# Shaping a nanobody against an [Fe-S]-binding protein

A phenylalanine sits beside a valine on a short helix of the target, an [Fe-S]-binding protein from Verrucomicrobiota. This greasy patch and a lysine-bearing loop near the N-terminus face a nanobody binder. All structures and outcomes here are computed, and none comes from an experiment.

Target: MTTPTTHSGSTGPKVGSEKLVKLSEAAASHLMGLLQKKEYPMGALKVSVVGGGCSGLQYQMELVPGAGPKDIVVESRGVRISVDPKSAVFISGSEVDFSTDLLKGGFRVTNPNARATCSCGDSFST

Starting nanobody: QVQLQESGGGLVQAGGSLRLSCAASGRILRPLVSGWFRQAPGTEREFVAAIEWDDGSTYYADSVKGRFTISIDKAKNTVYLQMNSLKPEDTAVYYCAAAIELESGIAEVYWGQGTQVTVSS

Numbering is sequential along each chain, not by an antibody scheme. Each variant mutates the best design so far, initially the starting nanobody, and is compared with it.

## Variant 1

Is E101W/A107Q expected to strengthen, weaken or preserve binding?

Prediction: Weaken it greatly. No reliable pose emerges. In CDR3, Glu101 originally rests against target Lys14, while Ala107 touches target Ile72 and makes a backbone hydrogen bond with target Val15. Larger side chains may crowd this loop pairing.

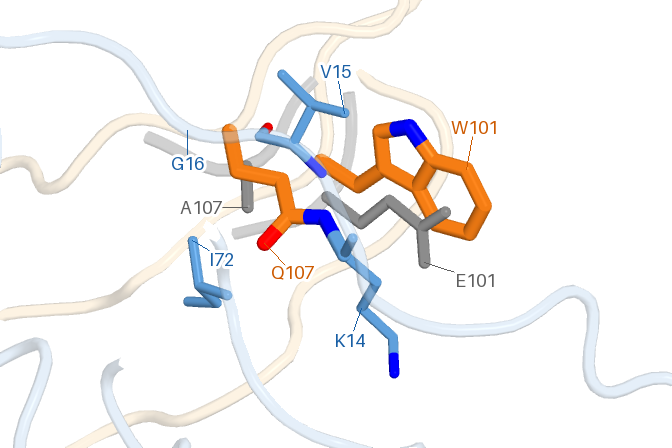
A107Q and E101W near target Lys14, Val15 and Ile72, with old side chains gray, new ones orange and target residues blue. Dashes in these pictures mark polar contacts in a single prediction; only those that persist from model to model count as bonds in the text.

## Variant 2

Does the nanobody bind better in the model with E52D/A99I?

Prediction: No, worse. Ile99 in CDR3 presses more closely on target Ile72, Ala88 and Val89. However, the shorter Asp52 in CDR2 loses the salt bridge to target Lys70, as does neighboring Asp54. Added packing may not repay these losses.

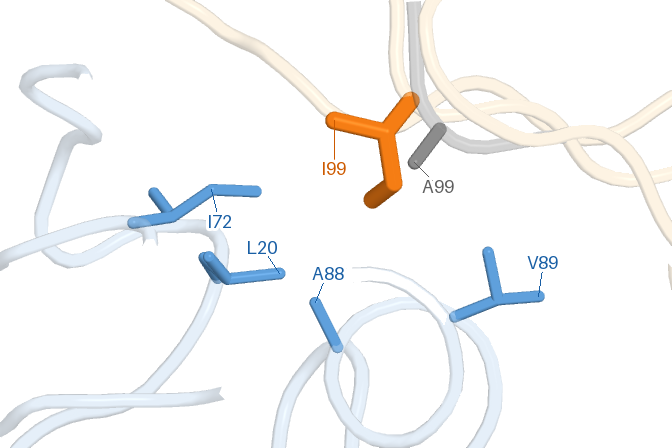
A99I near target Ile72, Ala88 and Val89.

## Variant 3

Would G105N/I106Y help or hurt the modelled interaction?

Prediction: Help, and both mutations are kept. Asn105 in CDR3 gains a backbone hydrogen bond with target Val15, whereas Tyr106 only grazes that valine and gives up isoleucine's contact with target Gly16. Firmer backbone pairing is a plausible explanation.

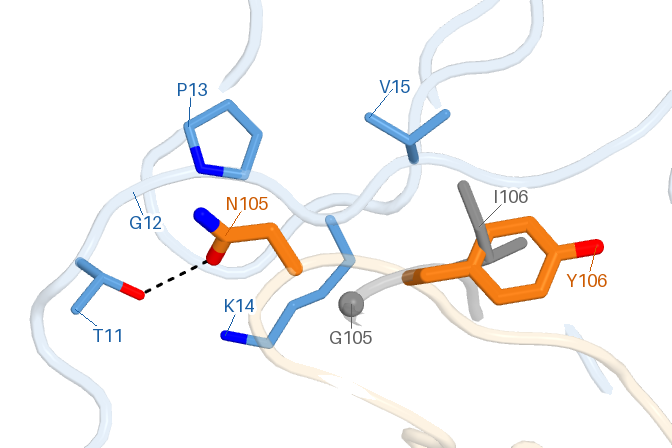
G105N and I106Y near target Lys14 and Val15, with the old binder overlaid on the new pose.

## Variant 4

In which direction does E52Q/N105L/A107S push predicted binding?

Prediction: Steeply downward. The complex has no dependable pose. Gln52 removes the charge that pairs with target Lys70, and the other mutations alter both residues that hydrogen-bond to target Val15. Their effects cannot be separated.

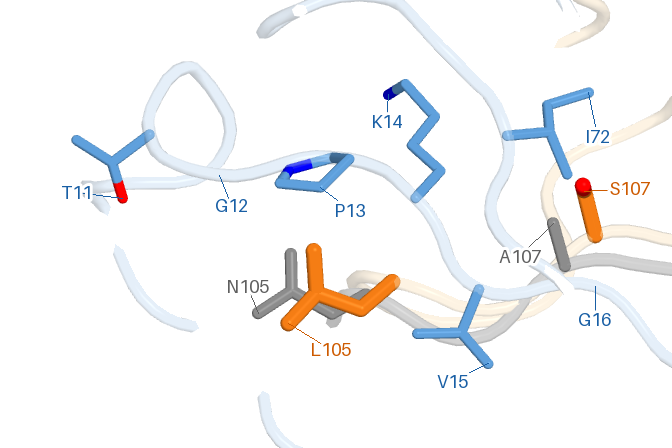
N105L and A107S near target Lys14, Val15 and Ile72.

## Variant 5

Is A50I/D55E/E108D expected to strengthen, weaken or preserve binding?

Prediction: Strengthen it, so all three carry forward. Ala50 in CDR2 has no lasting contact, but Ile50 reaches target Lys86, Val89 and Phe90. Covering this patch with a hydrophobic side chain probably helps, even though the binder's Glu52 loses its salt bridge. Asp108 in CDR3 keeps the hydrogen bond to target Ser17, and Glu55 has no stable partner.

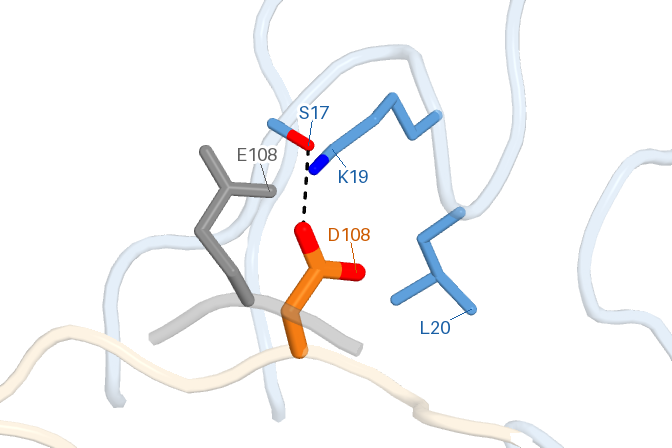
E108D near target Ser17, Lys19 and Leu20.

## Variant 6

Does the nanobody bind better in the model with A98R/A99R/Y106R?

Prediction: No, far worse. No convincing pose is found. The two CDR3 alanines lie by target Val89 and Pro85, and Tyr106 lies on target Val15. Three long, positive side chains probably suit these nonpolar surroundings poorly.

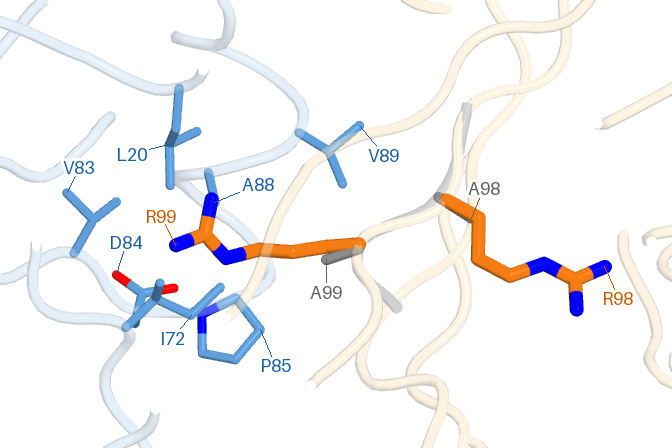
A98R and A99R near target Ile72, Pro85 and Val89, overlaid on the earlier pose.

## Variant 7

Would A98M/E101Q/Y106T help or hurt the modelled interaction?

Prediction: Neither, really, so nothing is adopted. Gln101 still meets target Lys14, and Thr106 still meets target Val15. Met98 loses alanine's faint touch on target Val89. Neither the charge at 101 nor the ring at 106 seems essential.

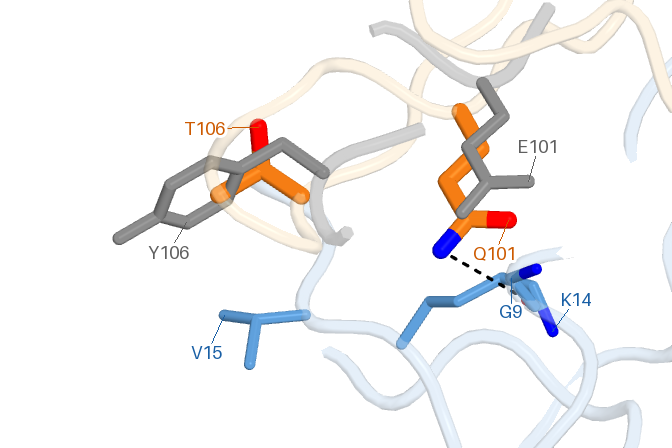
E101Q and Y106T near target Lys14 and Val15.

## Variant 8

In which direction does I50M/V109M push predicted binding?

Prediction: Far downward. Met50 keeps target Lys86 and Phe90 but loses Val89. Met109 in CDR3 retains valine's partners, target Leu20, Ala88, Val89 and Ser92. Flexible methionines may fit less snugly than branched residues, but the contacts hardly explain so large a drop.

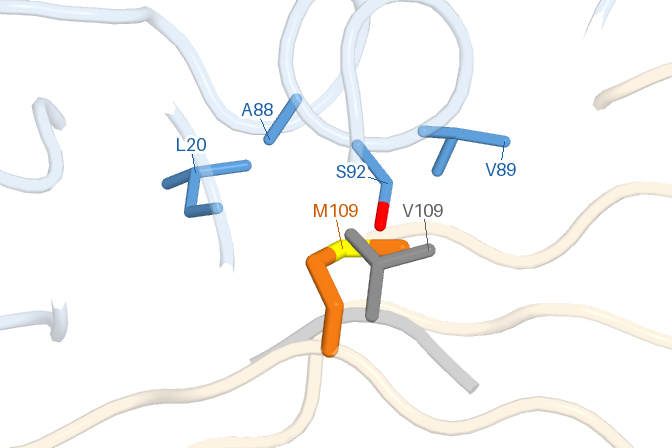
V109M near target Leu20, Ala88, Val89 and Ser92.

## Variant 9

Is A97E/Y106F/D108E expected to strengthen, weaken or preserve binding?

Prediction: Roughly preserve it, and the variant is set aside. Glu97 in CDR3 adds a salt bridge to target Arg115 and closer contact with target Val89. Phe106 and Glu108 keep their predecessors' contacts. The binder's Val109 slips off target Leu20 and Val89, perhaps cancelling the gain.

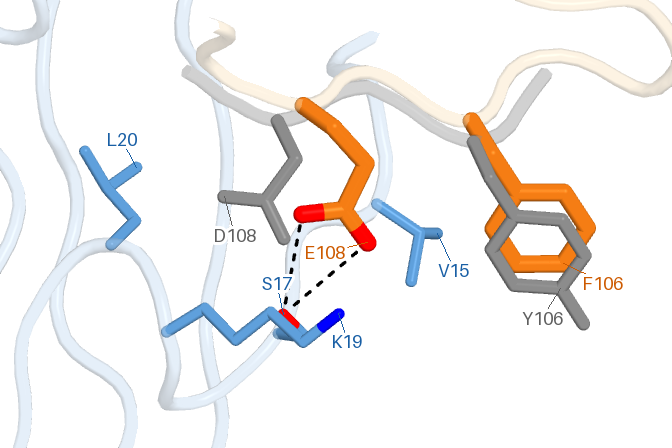
D108E and Y106F near target Val15 and Ser17.

## Variant 10

Does the nanobody bind better in the model with I50K/Y59A/D108Y?

Prediction: No, much worse. The pose becomes uncertain. Lys50 brings positive charge to a greasy patch beside target Lys86, Ala59 removes the CDR2 ring resting on that lysine, and bulky Tyr108 replaces the acid bonded to target Ser17. Any of these could contribute.

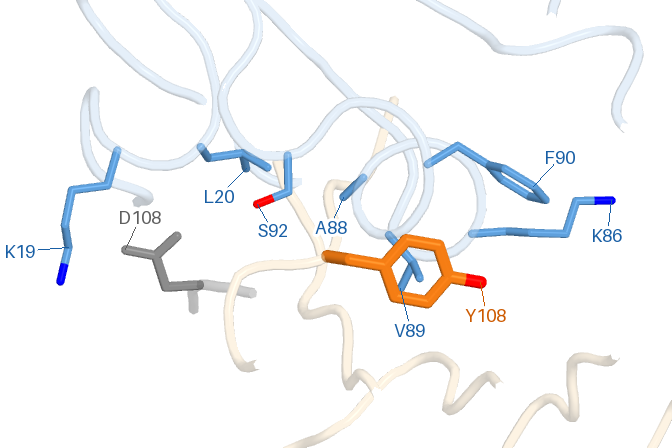
D108Y with target Lys19, Leu20 and Val89, overlaid on the earlier pose.

## Variant 11

Would A97S/E101D/N105D help or hurt the modelled interaction?

Prediction: Neither, and the best design so far stands. Asp101 adds a salt bridge to target Lys14, Asp105 keeps the backbone bond to target Val15, and Ser97 only brushes target Val89, as alanine does. The binder's Ile50 loses contact with target Lys86, possibly offsetting the new bridge.

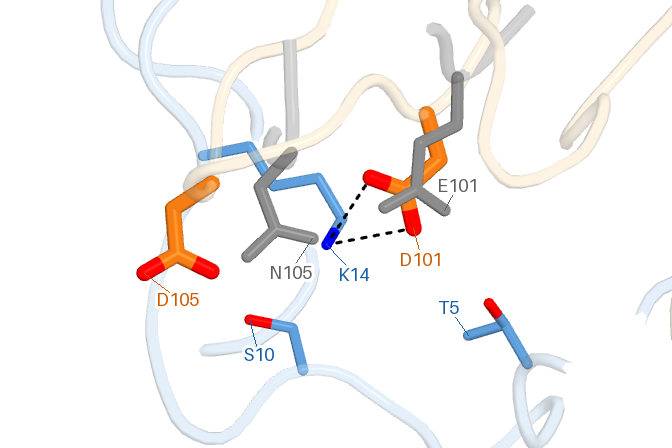
N105D and E101D near target Ser10 and Lys14.

## Variant 12

In which direction does A98G/A99K/E101N push predicted binding?

Prediction: Sharply downward. No trustworthy pose remains. Gly98 may loosen CDR3, and Asn101 removes the acid beside target Lys14. Lys99, like the earlier arginine, puts a long cation where alanine meets target Pro85, making it a reasonable suspect.

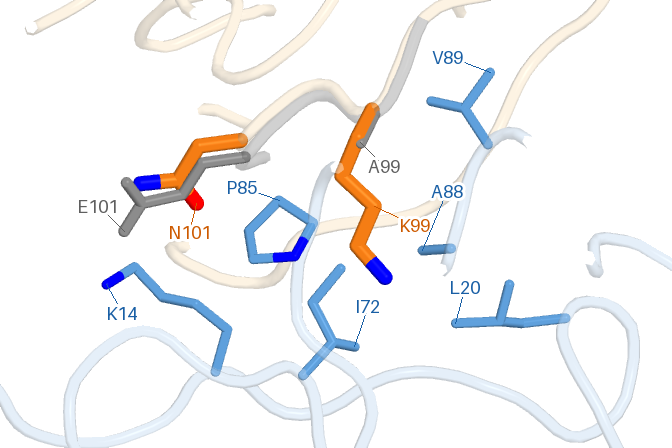
A99K and E101N near target Lys14, Ile72 and Pro85, overlaid on the earlier pose.

## Variant 13

Is E52Q/Y59L/N105G expected to strengthen, weaken or preserve binding?

Prediction: Preserve it, more or less, so none is kept. Gln52 skims target Lys86 just as glutamate does, Leu59 lets go of that lysine, and Gly105 loses the backbone bond to target Val15. The framework's Phe47 regains target Leu57, which may compensate. Asn105 appears dispensable in this setting.

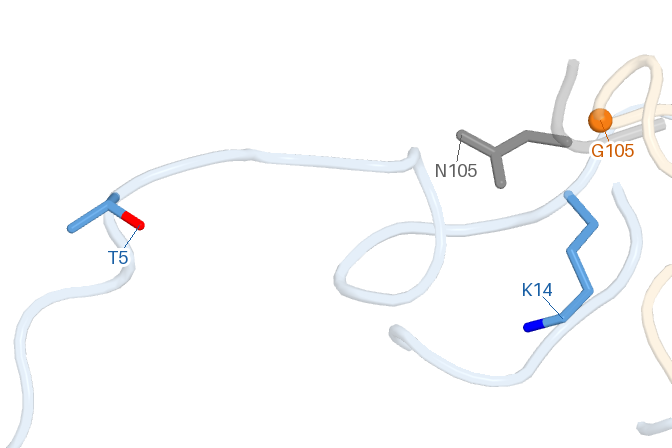
N105G near target Thr5 and Lys14.

## Variant 14

Does the nanobody bind better in the model with E52I/A97N/D108E?

Prediction: No, about the same, and it is not retained. Asn97 hydrogen-bonds to the backbone of target Val89, Ile52 only grazes target Lys86, and Glu108 keeps target Ser17. The binder's Asp54 gains a salt bridge to target Lys70, but its Phe37, Ala99 and Val109 each lose a packing contact. These shifts seem to balance.

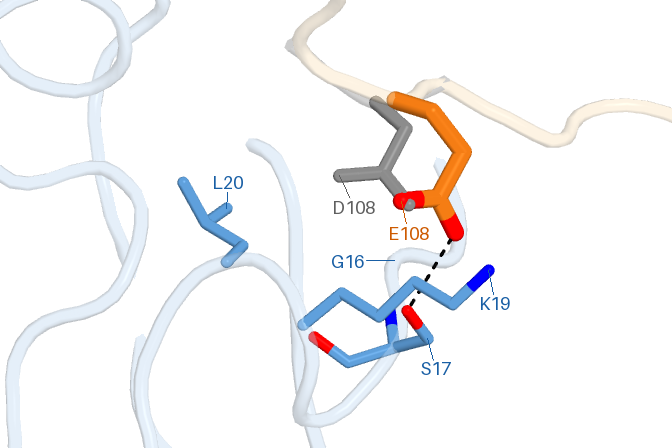
D108E near target Ser17, Lys19 and Leu20.

## Variant 15

Would V33K/I50T/A107Y help or hurt the modelled interaction?

Prediction: Hurt, badly. No credible pose is obtained. Lys33 in CDR1 adds charge where valine meets target Pro85, Lys86 and Val89, and Thr50 makes a hydrophobic contact more polar. Tyr107 may not fit alanine's place between target Lys14 and Ile72.

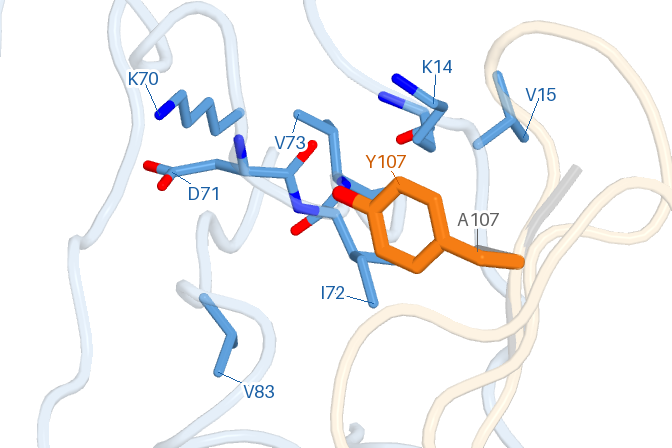
A107Y near target Lys14, Val15 and Ile72, overlaid on the earlier pose.

## Variant 16

In which direction does I50V/Y106D push predicted binding?

Prediction: Essentially nowhere, so the best design so far stays. Val50 keeps only target Phe90 of isoleucine's three partners, and Asp106 makes just a light contact with target Val15. A smaller branched hydrophobe apparently suffices at 50, while 106 tolerates even an acid.

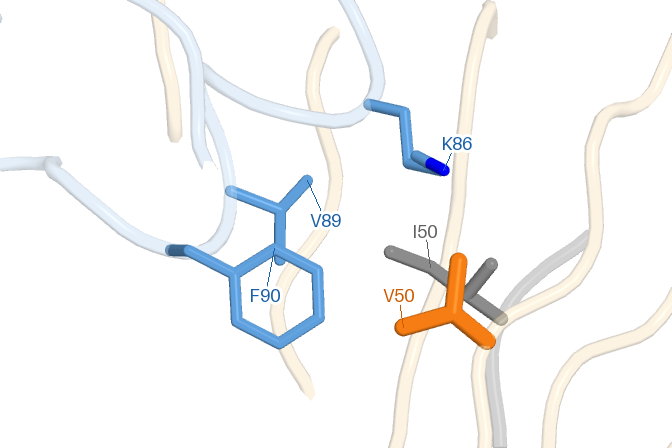
I50V near target Lys86, Val89 and Phe90.

## Variant 17

Is V33A/Y59L/Y106Q expected to strengthen, weaken or preserve binding?

Prediction: Strengthen it, and all three are adopted. Ala33 keeps only target Pro85, Leu59 trades target Lys86 for Leu57, and Gln106 has only slight contact with the target loop. The binder's Glu52 now packs against target Lys86, and its Ser57 hydrogen-bonds to it. Smaller side chains may let CDR2 settle around that lysine, though no single mutation can be credited.

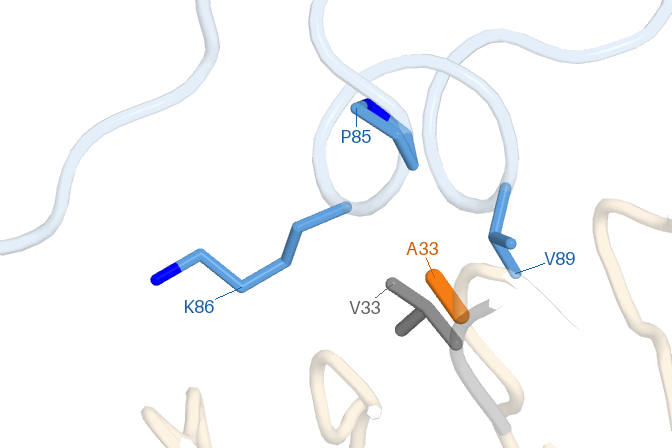
V33A near target Pro85, Lys86 and Val89.

## Variant 18

Does the nanobody bind better in the model with L59Y/A99R?

Prediction: No, far worse. The model finds no secure pose. Tyr59 replaces the leucine on target Leu57, but earlier designs accommodate this tyrosine. Suspicion therefore falls on Arg99, which brings bulk and charge to a site bordered by target Ile72, Pro85 and Val89.

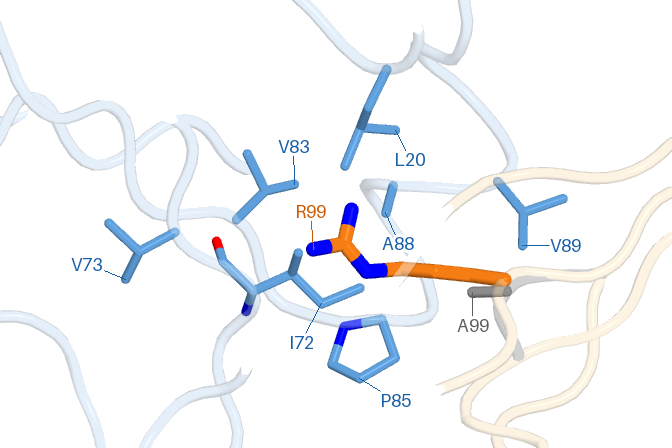
A99R near target Ile72, Pro85 and Val89, overlaid on the earlier pose.

## What this target wants

Variant 17 is the best overall, with a confidently modelled interface and predicted binding far better than the start. It carries V33A/A50I/D55E/Y59L/G105N/I106Q/E108D.

Final nanobody: QVQLQESGGGLVQAGGSLRLSCAASGRILRPLASGWFRQAPGTEREFVAIIEWDEGSTLYADSVKGRFTISIDKAKNTVYLQMNSLKPEDTAVYYCAAAIELESNQADVYWGQGTQVTVSS

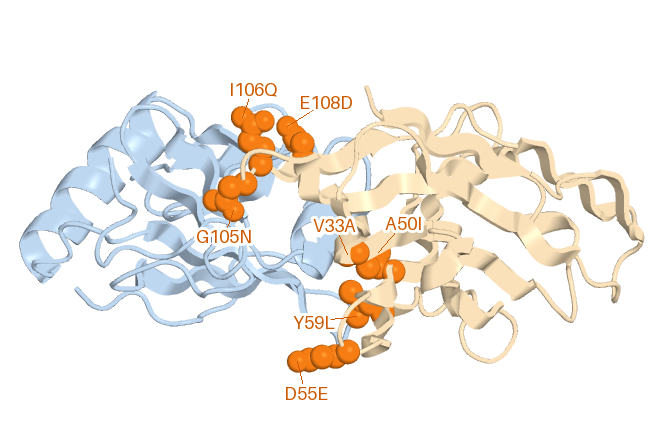
The final complex, with the target pale blue, the binder pale orange and side chains that differ from the start as orange spheres.

The predictions favor hydrophobic cover for the target helix around Val89 and Phe90. The binder supplies it with the framework's Phe37 and Phe47, isoleucine or valine at 50, and Val109. Its Ala33 meets target Pro85, and its Leu59 meets target Leu57.

Along the target loop, they favor backbone pairing with Val15 through the binder's Ala107 and Asn105, plus an acid at 108 for target Ser17. Position 106 accepts varied side chains. Acids suit the rim, where the binder's Glu44 pairs with target Arg115, Asp54 and Glu55 with target Lys70, and Glu101 with target Lys14. An extra salt bridge does not guarantee a predicted gain, however.

The predictions argue against replacing the binder's Ala99 or Ala107, against lysine at 33 or 50, and against methionines at 50 and 109 together. Because every variant combines mutations, these cautions remain inferences.